# Reading a designed interface on a DUF3145 family protein

What is the target? It is a DUF3145 family protein from Actinomycetota, and the sequence shown may be one domain of it. The binder is a 64-residue minibinder. Every structure and outcome below is computed: models generate the interfaces, and the effects on binding are predicted from them, not measured.

Target sequence: MAGDLRIYSAPKALLRHIQWSLNEIFGYPVELNWEQQHLSPGALASQLQWRELKPVASKIASTLKSWHYLRFEVREYSNISGEGVLYRCTPELGLHQAVTASTGDVMVHENRLMTALENTRSYEALRESLSSALGIAWDLELESYRRGIGSLGEIRAVNI

Starting design: NNKEEKEKKVELFFDSLKLALFAAYFEALAKTSDPKKRALIIEGYEFVEDELERMEEAVKKLIQ

Predicted complex (target, then binder):
């Protein structure tokens, strides 16, 4: 299994708790390098990549979700098939979970699509249901916070 | 080890205070759209959070 955790914002008060929890999940000290998140004063960002024999993404996501203020994304995939999982979480939207194809694309289960077709009464309602299944709102929010990290975030803000 | 345990207890105590402060700050910002009021809230948060970090370090220096 290969994976990537991106923490887009975490309160300073939680940094050592995040470190301890990730060390416990992996069974060894993981390296987290924290950078300023300019869109959320008082919060920091980090990234972690891994290769493990066992899947860990669901445990990472459930552990990090338990703290109400985090913005994060977890991706994990099989080194053999390339298929995997994606978790995205924000305080405003909660947790979105999806299966990913070998291309990295979010997959939507057939039943979700059938439910949307059967239970929505307008183009707008259908569009909202499909957008929710794809996690578009999570993508848009997290992309904004990705742009706010570190000296690159400062440089981009100045150049606009 | 006894020193290490005491330091961990101090760290956990101050983390709980800092998290409570962050929670109040997060909610205050969520309710406030005026840029001047938001700047005051951020400034107040940063001041108190910094004081808590200084207090934590001072208490840790007393551990034997």
């Amino acid at each position: 299994m290969a994976g990537d955790l991106r923490i887009y914002s975490a309160p300073k008060a939680l940094l050592r708790h995040i470190q301890w929890s990730l060390n416990e999940i992996f069974g060894y000290p993981v390296e987290l390098n924290w950078e300023q998140q300019h869109l959320s004063p008082g919060a920091l960002a980090s990234q972690l990549q891994w290769r493990e024999l066992k899947p860990v993404a669901s445990k990472i996501a459930s552990t990090l979700k338990s703290w109400h203020y985090l913005r994060f994304e977890v991706r994990e995939y099989s080194n053999i098939s390339g298929e995997g999982v994606l978790y995205r979480c924000t305080p405003e939207l909660g947790l979105h979970q999806a299966v990913t194809a070998s291309t990295g694309d979010v997959m939507v289960h057939e039943n979700r699509l059938m439910t949307a077709l059967e239970n929505t009464r307008s183009y707008e309602a259908l569009r909202e249901s499909l957008s929710s299944a794809l996690g578009i709102a999570w993508d848009l929010e997290l992309e904004s916070y990705r742009r706010g990290i570190g000296s690159l975030g400062e440089i981009r803000a100045v150049n606009i | 080890n006894n020193k290490e345990e005491k330091e961990k207890k101090v760290e956990l105590f101050f983390d709980s205070l800092k998290l409570a402060l962050f929670a109040a700050y997060f909610e205050a910002l969520a309710k406030t759209s005026d840029p001047k009021k938001r700047a005051l809230i951020i400034e107040g948060y940063e001041f108190v959070e910094d004081e808590l970090e200084r207090m934590e370090e001072a208490v840790k220096k007393l551990i034997q």

Where does the binder sit? The target's site combines a helical patch (Lys12, Ala13, Leu14, Arg16, His17, Trp20), strand residues Pro11, Ala43 and Arg71, and loop residues Ser40, Pro41, Gly42, Tyr69, Pro91 and Glu92. It is greasy and aromatic in places, with positive charge at Lys12 and Arg16.

What does the starting design offer it? Binder helix 1 supplies most of the contacts, and helix 2 adds several more. Each candidate below changes three binder residues of the running best, which at first is the starting design.

## 1. Glu11Trp, Phe22Tyr, Glu49Asp

Is binding impaired by Glu11Trp, Phe22Tyr and Glu49Asp together? In the running best, Glu11 packs against the target's Arg16 and forms a salt bridge with it. Phe22 packs on target Pro11 and Tyr69, while Glu49 only grazes target Lys12.

Prediction: No, it's about preserved, and the starting design remains the running best. Trp11 still packs on Arg16 but loses the salt bridge. Tyr22 adds a hydrogen bond to target Ser40 and contact with Gly42, and Asp49 gains a salt bridge with Lys12. These gains may offset the lost charge pairing.

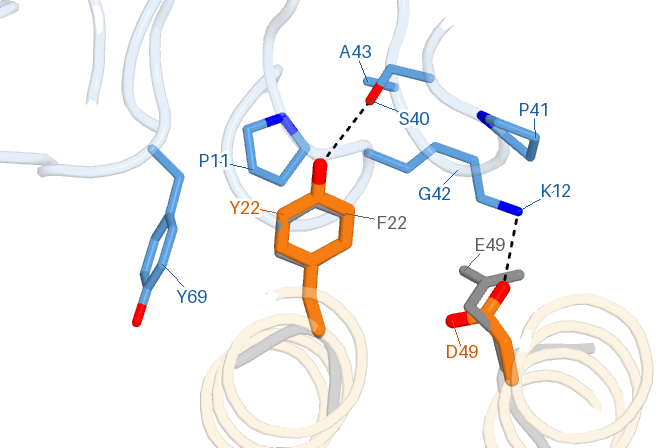
Close-up of binder edits Phe22Tyr and Glu49Asp near target Pro11, Lys12, Ser40 and Tyr69, with old side chains gray, new ones orange and target residues blue. Dashes in these pictures mark polar contacts in a single prediction; a bond that most other predictions lack is treated as absent in the text.

## 2. Lys18Arg, Ile42Ala, Glu49Asn

Are Lys18Arg, Ile42Ala and Glu49Asn expected to be affinity-enhancing or affinity-reducing? Binder Lys18 packs on target Ala13, with its positive charge close to Arg16. Ile42, on helix 2, packs on target Pro41, and Glu49 lightly touches Lys12.

Prediction: Expected to be reducing, and by a large margin, so the running best stands. The model settles on no dependable pose, which leaves no new contacts to read. One likely factor is that Ala42 offers Pro41 much less greasy surface than Ile42.

## 3. Glu11Leu, Leu19Arg, Phe26Leu

Would Glu11Leu, Leu19Arg and Phe26Leu be a step backward for this binder? Glu11 pairs with target Arg16, Leu19 packs on target Leu14 and Tyr69, and Phe26 packs on target Tyr69 and Pro91.

Prediction: Yes, binding worsens greatly, and the running best is kept. Again the modelled pose is unreliable. Leu19Arg probably contributes, since it puts a charge where a greasy side chain met greasy and aromatic neighbors, but the three edits can't be separated.

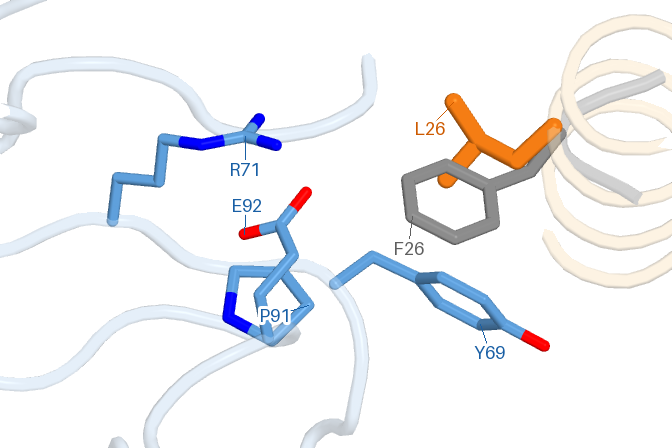
Close-up of binder edit Phe26Leu near target Tyr69, Arg71, Pro91 and Glu92, with the variant laid onto the earlier design's pose.

## 4. Leu12Phe, Tyr25Phe, Glu56Leu

Does the set Leu12Phe, Tyr25Phe and Glu56Leu leave binding intact? Leu12 packs on target Trp20. Tyr25 uses its side chain to hydrogen-bond to the backbone of target Pro41, and Glu56 forms a salt bridge with target Arg16.

Prediction: No, it plainly impairs binding, so the running best doesn't change. Phe12 packs on His17 instead of Trp20, Phe25 packs on Pro41 without the hydrogen bond, and Leu56 hardly reaches Arg16. Glu49 now packs on Lys12, but Glu11 loses its salt bridge and Asp15 its packing, both with Arg16, and Phe26 leaves Pro91. Lost charge pairing around Arg16 is a likely cause.

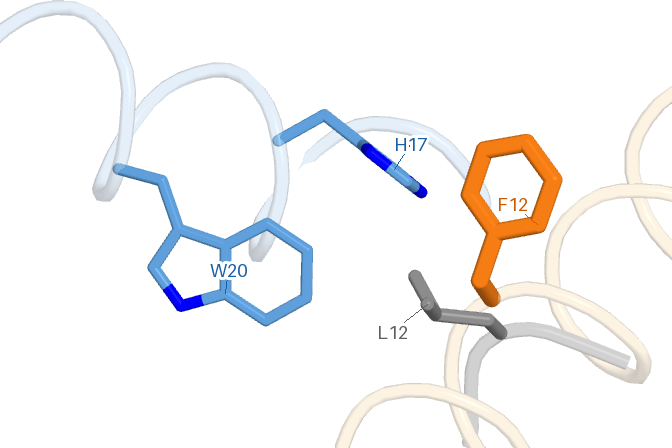
Close-up of binder edit Leu12Phe near target His17 and Trp20.

## 5. Lys18Ala, Tyr45Arg, Glu49Asp

I'm curious, and would appreciate your insight, about whether Lys18Ala, Tyr45Arg and Glu49Asp leave the target bound more firmly than the running best does. Lys18 packs on target Ala13 near Arg16, Tyr45 packs on target Gly42, and Glu49 just touches Lys12.

Prediction: No, far less firmly, and the running best carries on. No trustworthy pose emerges. Replacing aromatic Tyr45 with a charged side chain may be part of the cause, but the contacts can't confirm it.

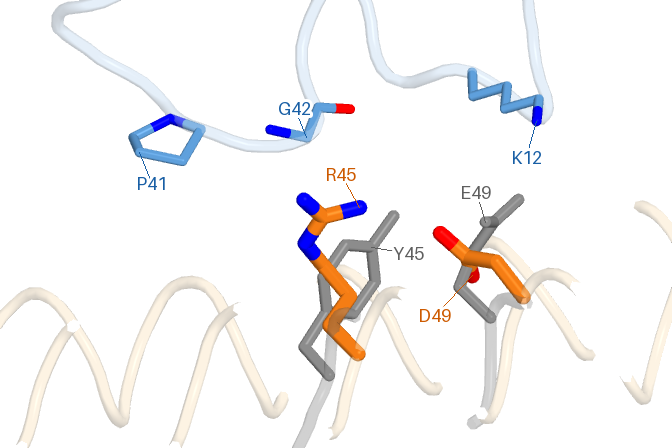
Close-up of binder edits Tyr45Arg and Glu49Asp near target Lys12, Pro41 and Gly42.

## 6. Ser16Gly, Leu17Ile, Phe22Trp

Rate Ser16Gly, Leu17Ile and Phe22Trp: helps, hurts, or neutral? Neither Ser16 nor Leu17 has a steady target contact. Phe22 packs on target Pro11 and Tyr69.

Prediction: Helps, plainly, and this candidate becomes the running best. Trp22 keeps both of Phe22's contacts and adds Gly42 and Ala43, while Tyr45 loses its packing on Gly42. The larger aromatic surface of Trp22 is a plausible reason, though the other two edits could also contribute.

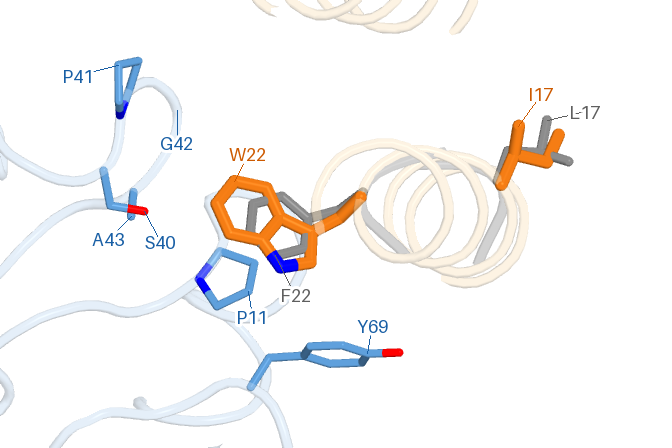
Close-up of binder edits Phe22Trp and Leu17Ile near target Pro11, Gly42, Ala43 and Tyr69.

## 7. Glu11Asp, Lys18Ala, Tyr45Ser

Is binding impaired by Glu11Asp, Lys18Ala and Tyr45Ser? Glu11 packs on and salt-bridges target Arg16. Lys18 and Tyr45 now make only marginal contact, with target Ala13 and Gly42 respectively.

Prediction: Yes, severely impaired, and the running best holds. The pose can't be relied on. Asp11 keeps the negative charge but is shorter, which may weaken its reach to Arg16. The other edits remain possible causes.

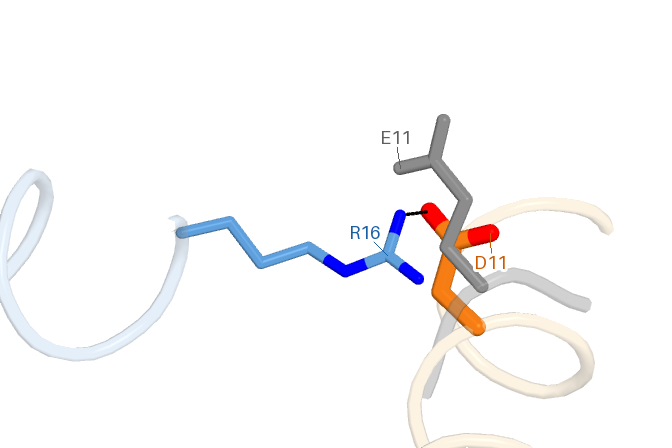
Close-up of binder edit Glu11Asp near target Arg16.

## 8. Glu11Thr, Tyr25Leu, Phe26Met

Are Glu11Thr, Tyr25Leu and Phe26Met expected to be affinity-enhancing or affinity-reducing? Glu11 pairs with target Arg16, Tyr25 hydrogen-bonds to the backbone of target Pro41, and Phe26 packs on target Tyr69 and Pro91.

Prediction: Expected to be reducing, plainly, so the running best is retained. Thr11 still packs on Arg16 but has no charge to pair with it. Leu25 packs on Pro41 without the hydrogen bond, and Met26 makes only slight contact with Ser40 and Pro41. Leu19 gains Pro11, Leu29 gains Pro41, and Trp22 trades Ala43 for a hydrogen bond to Pro41's backbone. These gains apparently don't compensate.

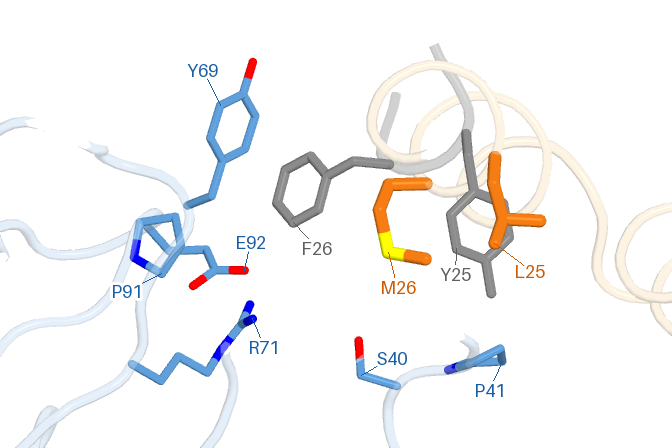
Close-up of binder edits Phe26Met and Tyr25Leu near target Ser40, Pro41, Tyr69 and Pro91.

## 9. Trp22Leu, Glu53Asp, Glu56Asp

Would Trp22Leu, Glu53Asp and Glu56Asp be a step backward for this binder? Trp22 packs on target Pro11, Gly42, Ala43 and Tyr69. Glu53 and Glu56 form salt bridges with target Lys12 and Arg16 respectively.

Prediction: Yes, binding worsens greatly, and the running best remains in place. No reliable pose is left to examine. Leu22 is smaller and not aromatic, so losing Trp22's broad surface is one likely reason.

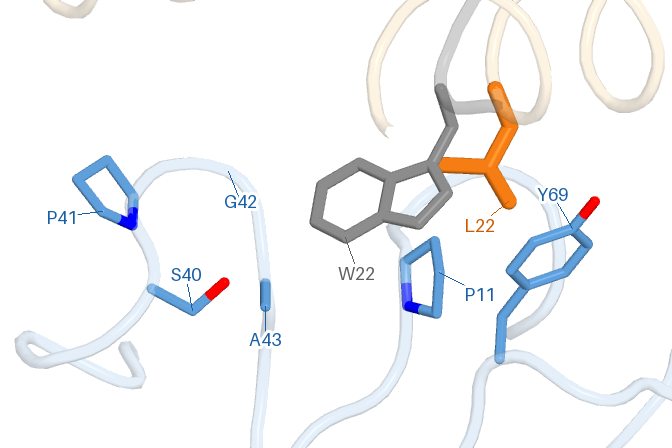
Close-up of binder edit Trp22Leu near target Pro11, Gly42, Ala43 and Tyr69.

## 10. Lys8Arg, Lys18Gly, Glu43Ser

Does the set Lys8Arg, Lys18Gly and Glu43Ser leave binding intact? Lys8 packs on target Trp20, Lys18 grazes target Ala13, and Glu43 has no steady target contact.

Prediction: Yes, and it plainly improves it, making this candidate the new running best. Arg8 still packs on Trp20, and Gly18 still grazes Ala13. Elsewhere, Glu11's backbone hydrogen-bonds to Arg16, Glu49 packs on Lys12, and Lys60 sits near Arg16 with like charge. Removing Lys18's positive charge near Arg16 may help, but no edit is isolated.

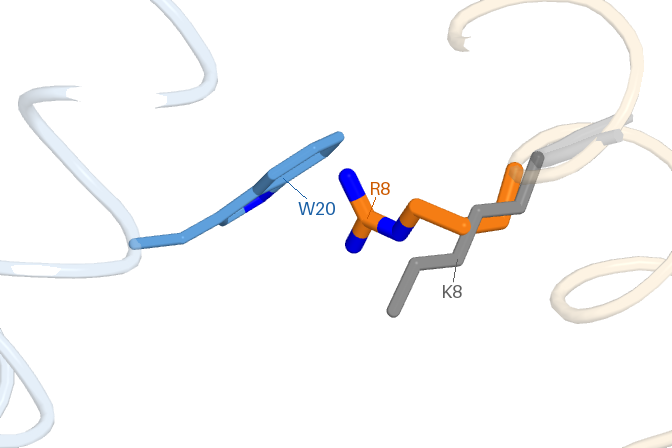
Close-up of binder edit Lys8Arg near target Trp20.

## 11. Arg8Glu, Leu19Phe, Ala23Phe

I'm curious, and would appreciate your insight, about whether Arg8Glu, Leu19Phe and Ala23Phe leave the target bound more firmly than the running best does. Arg8 packs on target Trp20, Leu19 on target Leu14 and Tyr69, and Ala23 slightly touches Tyr69.

Prediction: No, far less firmly, and the running best is unchanged. Yet Glu8 and Phe19 keep their partners, Phe23 packs more fully on Tyr69, and Glu11 gains a salt bridge with Arg16. Only Asp15's packing on His17 disappears. The contacts don't explain so large a loss.

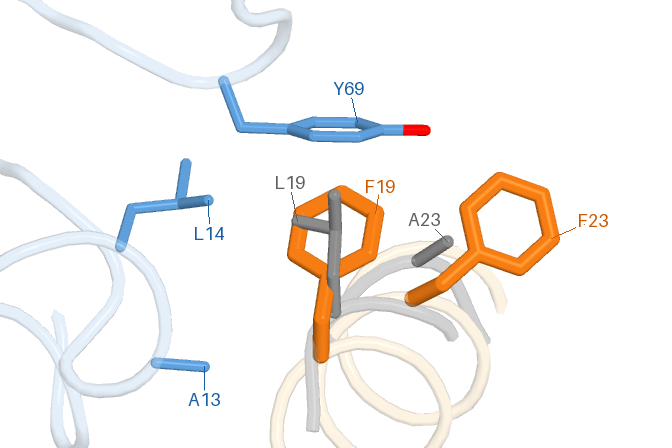
Close-up of binder edits Leu19Phe and Ala23Phe near target Ala13, Leu14 and Tyr69.

## 12. Trp22Phe, Ala23Pro, Ile42Arg

Rate Trp22Phe, Ala23Pro and Ile42Arg: helps, hurts, or neutral? Trp22 spans target Pro11, Gly42, Ala43 and Tyr69, Ala23 lightly touches Tyr69, and Ile42 packs on target Pro41.

Prediction: Hurts, badly, so the running best stays. The modelled pose is not dependable. Proline generally fits poorly inside a helix, so Pro23 may disturb helix 1 itself, though the other edits could matter too.

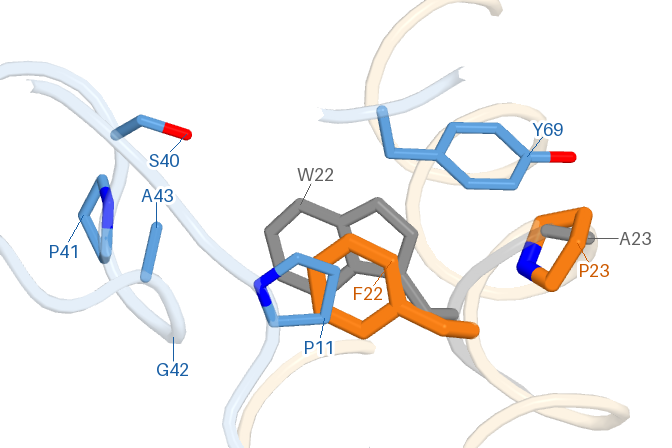
Close-up of binder edits Trp22Phe and Ala23Pro near target Pro11, Gly42, Ala43 and Tyr69.

## 13. Arg8Pro, Leu19Val, Tyr25Leu

Is binding impaired by Arg8Pro, Leu19Val and Tyr25Leu? Arg8 packs on target Trp20, Leu19 on target Leu14 and Tyr69, and Tyr25 hydrogen-bonds to Pro41's backbone.

Prediction: Yes, heavily impaired, and the running best survives. No confident interface is available to inspect. Leu25 can't make Tyr25's side-chain hydrogen bond, which is one probable loss among several.

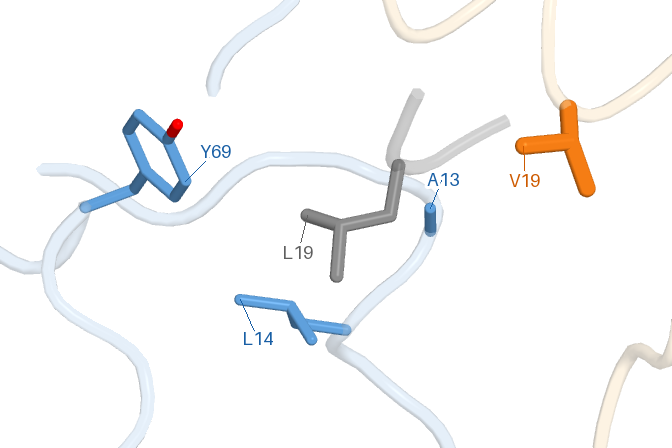
Close-up of binder edit Leu19Val near target Ala13, Leu14 and Tyr69, with the variant laid onto the earlier design's pose.

## 14. Leu19Ile, Tyr25Arg, Lys60His

Are Leu19Ile, Tyr25Arg and Lys60His expected to be affinity-enhancing or affinity-reducing? Leu19 packs on target Leu14 and Tyr69, Tyr25 hydrogen-bonds to Pro41's backbone, and Lys60 lies near target Arg16 with like charge.

Prediction: Expected to be reducing, strongly, and the running best persists. Ile19 keeps Leu14 but loses Tyr69. Arg25 preserves the hydrogen bond, and His60 has no steady contact. Glu11 swaps its backbone hydrogen bond for a salt bridge with Arg16, and Glu49 leaves Lys12. Arg25's lack of an aromatic ring may matter.

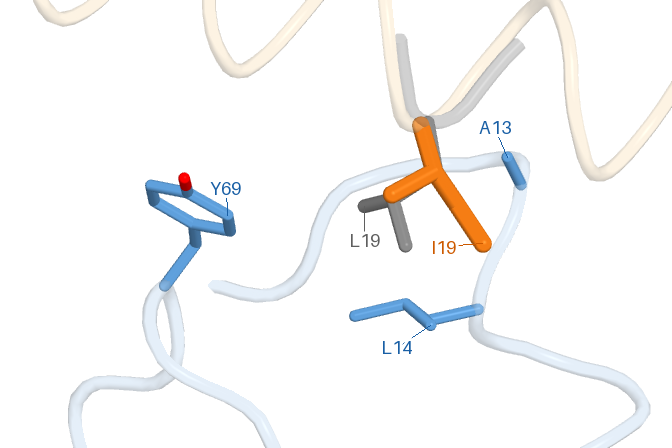
Close-up of binder edit Leu19Ile near target Ala13, Leu14 and Tyr69.

## 15. Glu11Asn, Leu12Gln, Glu56Asp

Would Glu11Asn, Leu12Gln and Glu56Asp be a step backward for this binder? Glu11 packs on target Arg16 and its backbone hydrogen-bonds to it. Leu12 packs on target Trp20, and Glu56 salt-bridges Arg16.

Prediction: Yes, binding plainly worsens, so the running best is not replaced. Asn11 still packs on and hydrogen-bonds to Arg16, and Asp56 keeps the salt bridge. Gln12 has no steady contact, so a polar side chain probably suits Trp20 less well than leucine.

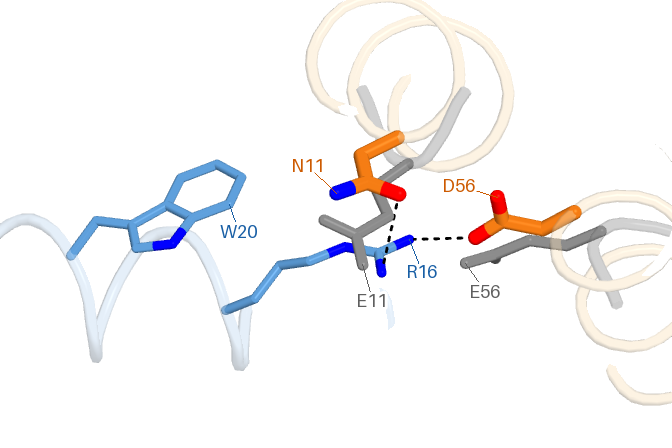
Close-up of binder edits Glu11Asn and Glu56Asp near target Arg16 and Trp20.

## 16. Arg8Trp, Tyr25Arg, Glu56Arg

Does the set Arg8Trp, Tyr25Arg and Glu56Arg leave binding intact? Arg8 packs on target Trp20, Tyr25 hydrogen-bonds to Pro41's backbone, and Glu56 salt-bridges target Arg16.

Prediction: No, it impairs binding severely, and the running best continues. Trp8 packs on both Arg16 and Trp20, and Arg25 keeps the hydrogen bond. Glu11 gains a salt bridge with Arg16 but loses its backbone hydrogen bond, Asp15 leaves His17, and Glu49 leaves Lys12. Arg56 now places like charge near Arg16, a likely source of repulsion.

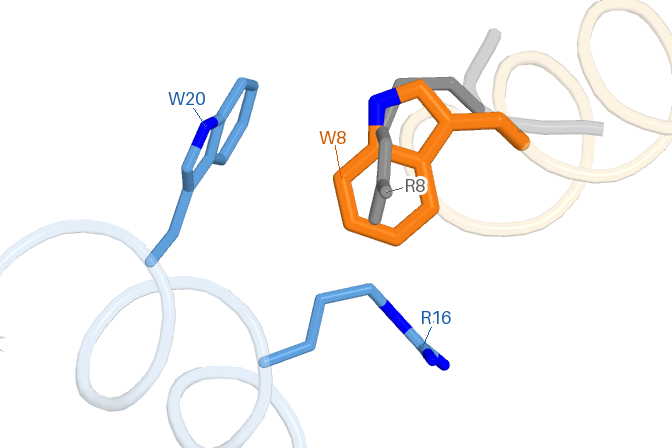
Close-up of binder edit Arg8Trp near target Arg16 and Trp20.

## 17. Arg8Ile, Ala23Arg, Tyr25Met

I'm curious, and would appreciate your insight, about whether Arg8Ile, Ala23Arg and Tyr25Met leave the target bound more firmly than the running best does. Arg8 packs on target Trp20, Ala23 grazes target Tyr69, and Tyr25 hydrogen-bonds to Pro41's backbone.

Prediction: No, far less firmly, and the running best is kept. Ile8 scarcely meets Trp20. Arg23 packs on and hydrogen-bonds to Tyr69, while Met25 packs on Pro41 without the hydrogen bond. Trp22 loses Ala43, Phe26 loses Pro91, and Glu49 loses Lys12. Arg23's new contacts seem outweighed by these losses.

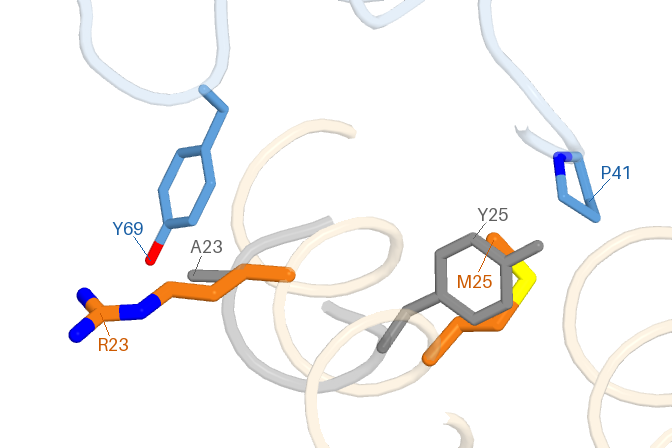
Close-up of binder edits Ala23Arg and Tyr25Met near target Pro41 and Tyr69.

## 18. Arg8Val, Tyr25Phe, Glu49Asp

Rate Arg8Val, Tyr25Phe and Glu49Asp: helps, hurts, or neutral? Arg8 packs on target Trp20, Tyr25 hydrogen-bonds to Pro41's backbone, and Glu49 packs on target Lys12.

Prediction: Hurts, by a large margin, leaving the running best as it is. The pose is too uncertain to read. Phe25 keeps the aromatic ring but lacks the hydroxyl, so it can't replace the side-chain hydrogen bond. That may be one cause.

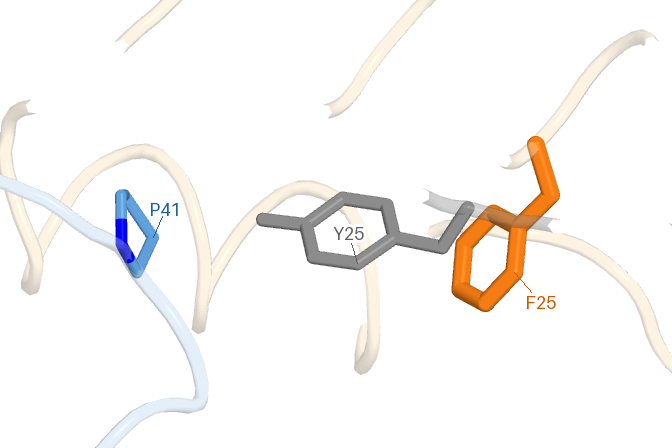
Close-up of binder edit Tyr25Phe near target Pro41, with the variant laid onto the earlier design's pose.

## 19. Gly18Lys, Ala23Ile, Tyr25Met

Is binding impaired by Gly18Lys, Ala23Ile and Tyr25Met? Gly18 and Ala23 make only faint contact, with target Ala13 and Tyr69 respectively. Tyr25 hydrogen-bonds to Pro41's backbone.

Prediction: Yes, greatly impaired, and the running best is not displaced. Lys18 still only grazes Ala13, Ile23 packs on Tyr69, and Met25 packs on Pro41 without the hydrogen bond. Glu11 exchanges its backbone hydrogen bond for a salt bridge with Arg16. Leu19 trades Tyr69 for Pro11, and Trp22 trades Ala43 for a hydrogen bond to Pro41's backbone. Losing Tyr25's hydrogen bond is a plausible contributor.

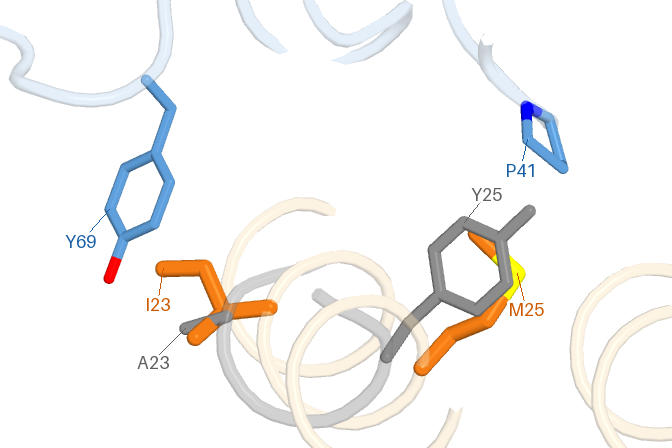
Close-up of binder edits Tyr25Met and Ala23Ile near target Pro41 and Tyr69.

## Which design comes out on top?

The overall best is candidate 10, predicted to bind far better than the starting design. It carries Lys8Arg, Ser16Gly, Leu17Ile, Lys18Gly, Phe22Trp and Glu43Ser.

Final design: NNKEEKERKVELFFDGIGLALWAAYFEALAKTSDPKKRALIISGYEFVEDELERMEEAVKKLIQ

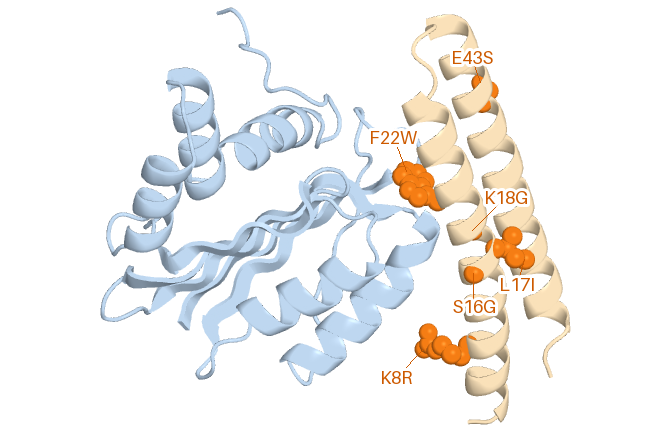
The whole final complex, with the target pale blue, the binder pale orange and the side chains that differ from the start shown as orange spheres.

## What does this target want from a binder?

Which positions need greasy or aromatic side chains? The predictions favor tryptophan at 22, across Pro11, Gly42, Ala43 and Tyr69, and phenylalanine at 26, against Tyr69 and Pro91. They also favor leucine at 12 for Trp20 and at 19 for Leu14 and Tyr69, and isoleucine at 42 for Pro41. Even close relatives of Leu19 appear only in losing sets.

What suits Pro41's backbone? Tyrosine at 25. Phenylalanine, leucine, methionine and arginine all appear in weaker candidates. Arginine keeps the hydrogen bond, so that bond alone seems insufficient.

Where does charge belong? Acidic residues at 11, 15, 49, 53 and 56 suit the target's Lys12 and Arg16. Glutamate is the safest choice at 11 and 56, although Trp11 appears in a candidate that roughly holds level. Arginine at 8 suits Trp20, and the acidic, greasy, aromatic and proline replacements there all sit in much weaker candidates.

What should be avoided? The predictions disfavor bulk or proline at 23, even when bulk adds contact with Tyr69, and positive charge at 56. Glycine is favored at 18, though alanine there fares badly in company, so charge may not be the whole story. Because edits always came in threes, these are leanings, not isolated effects.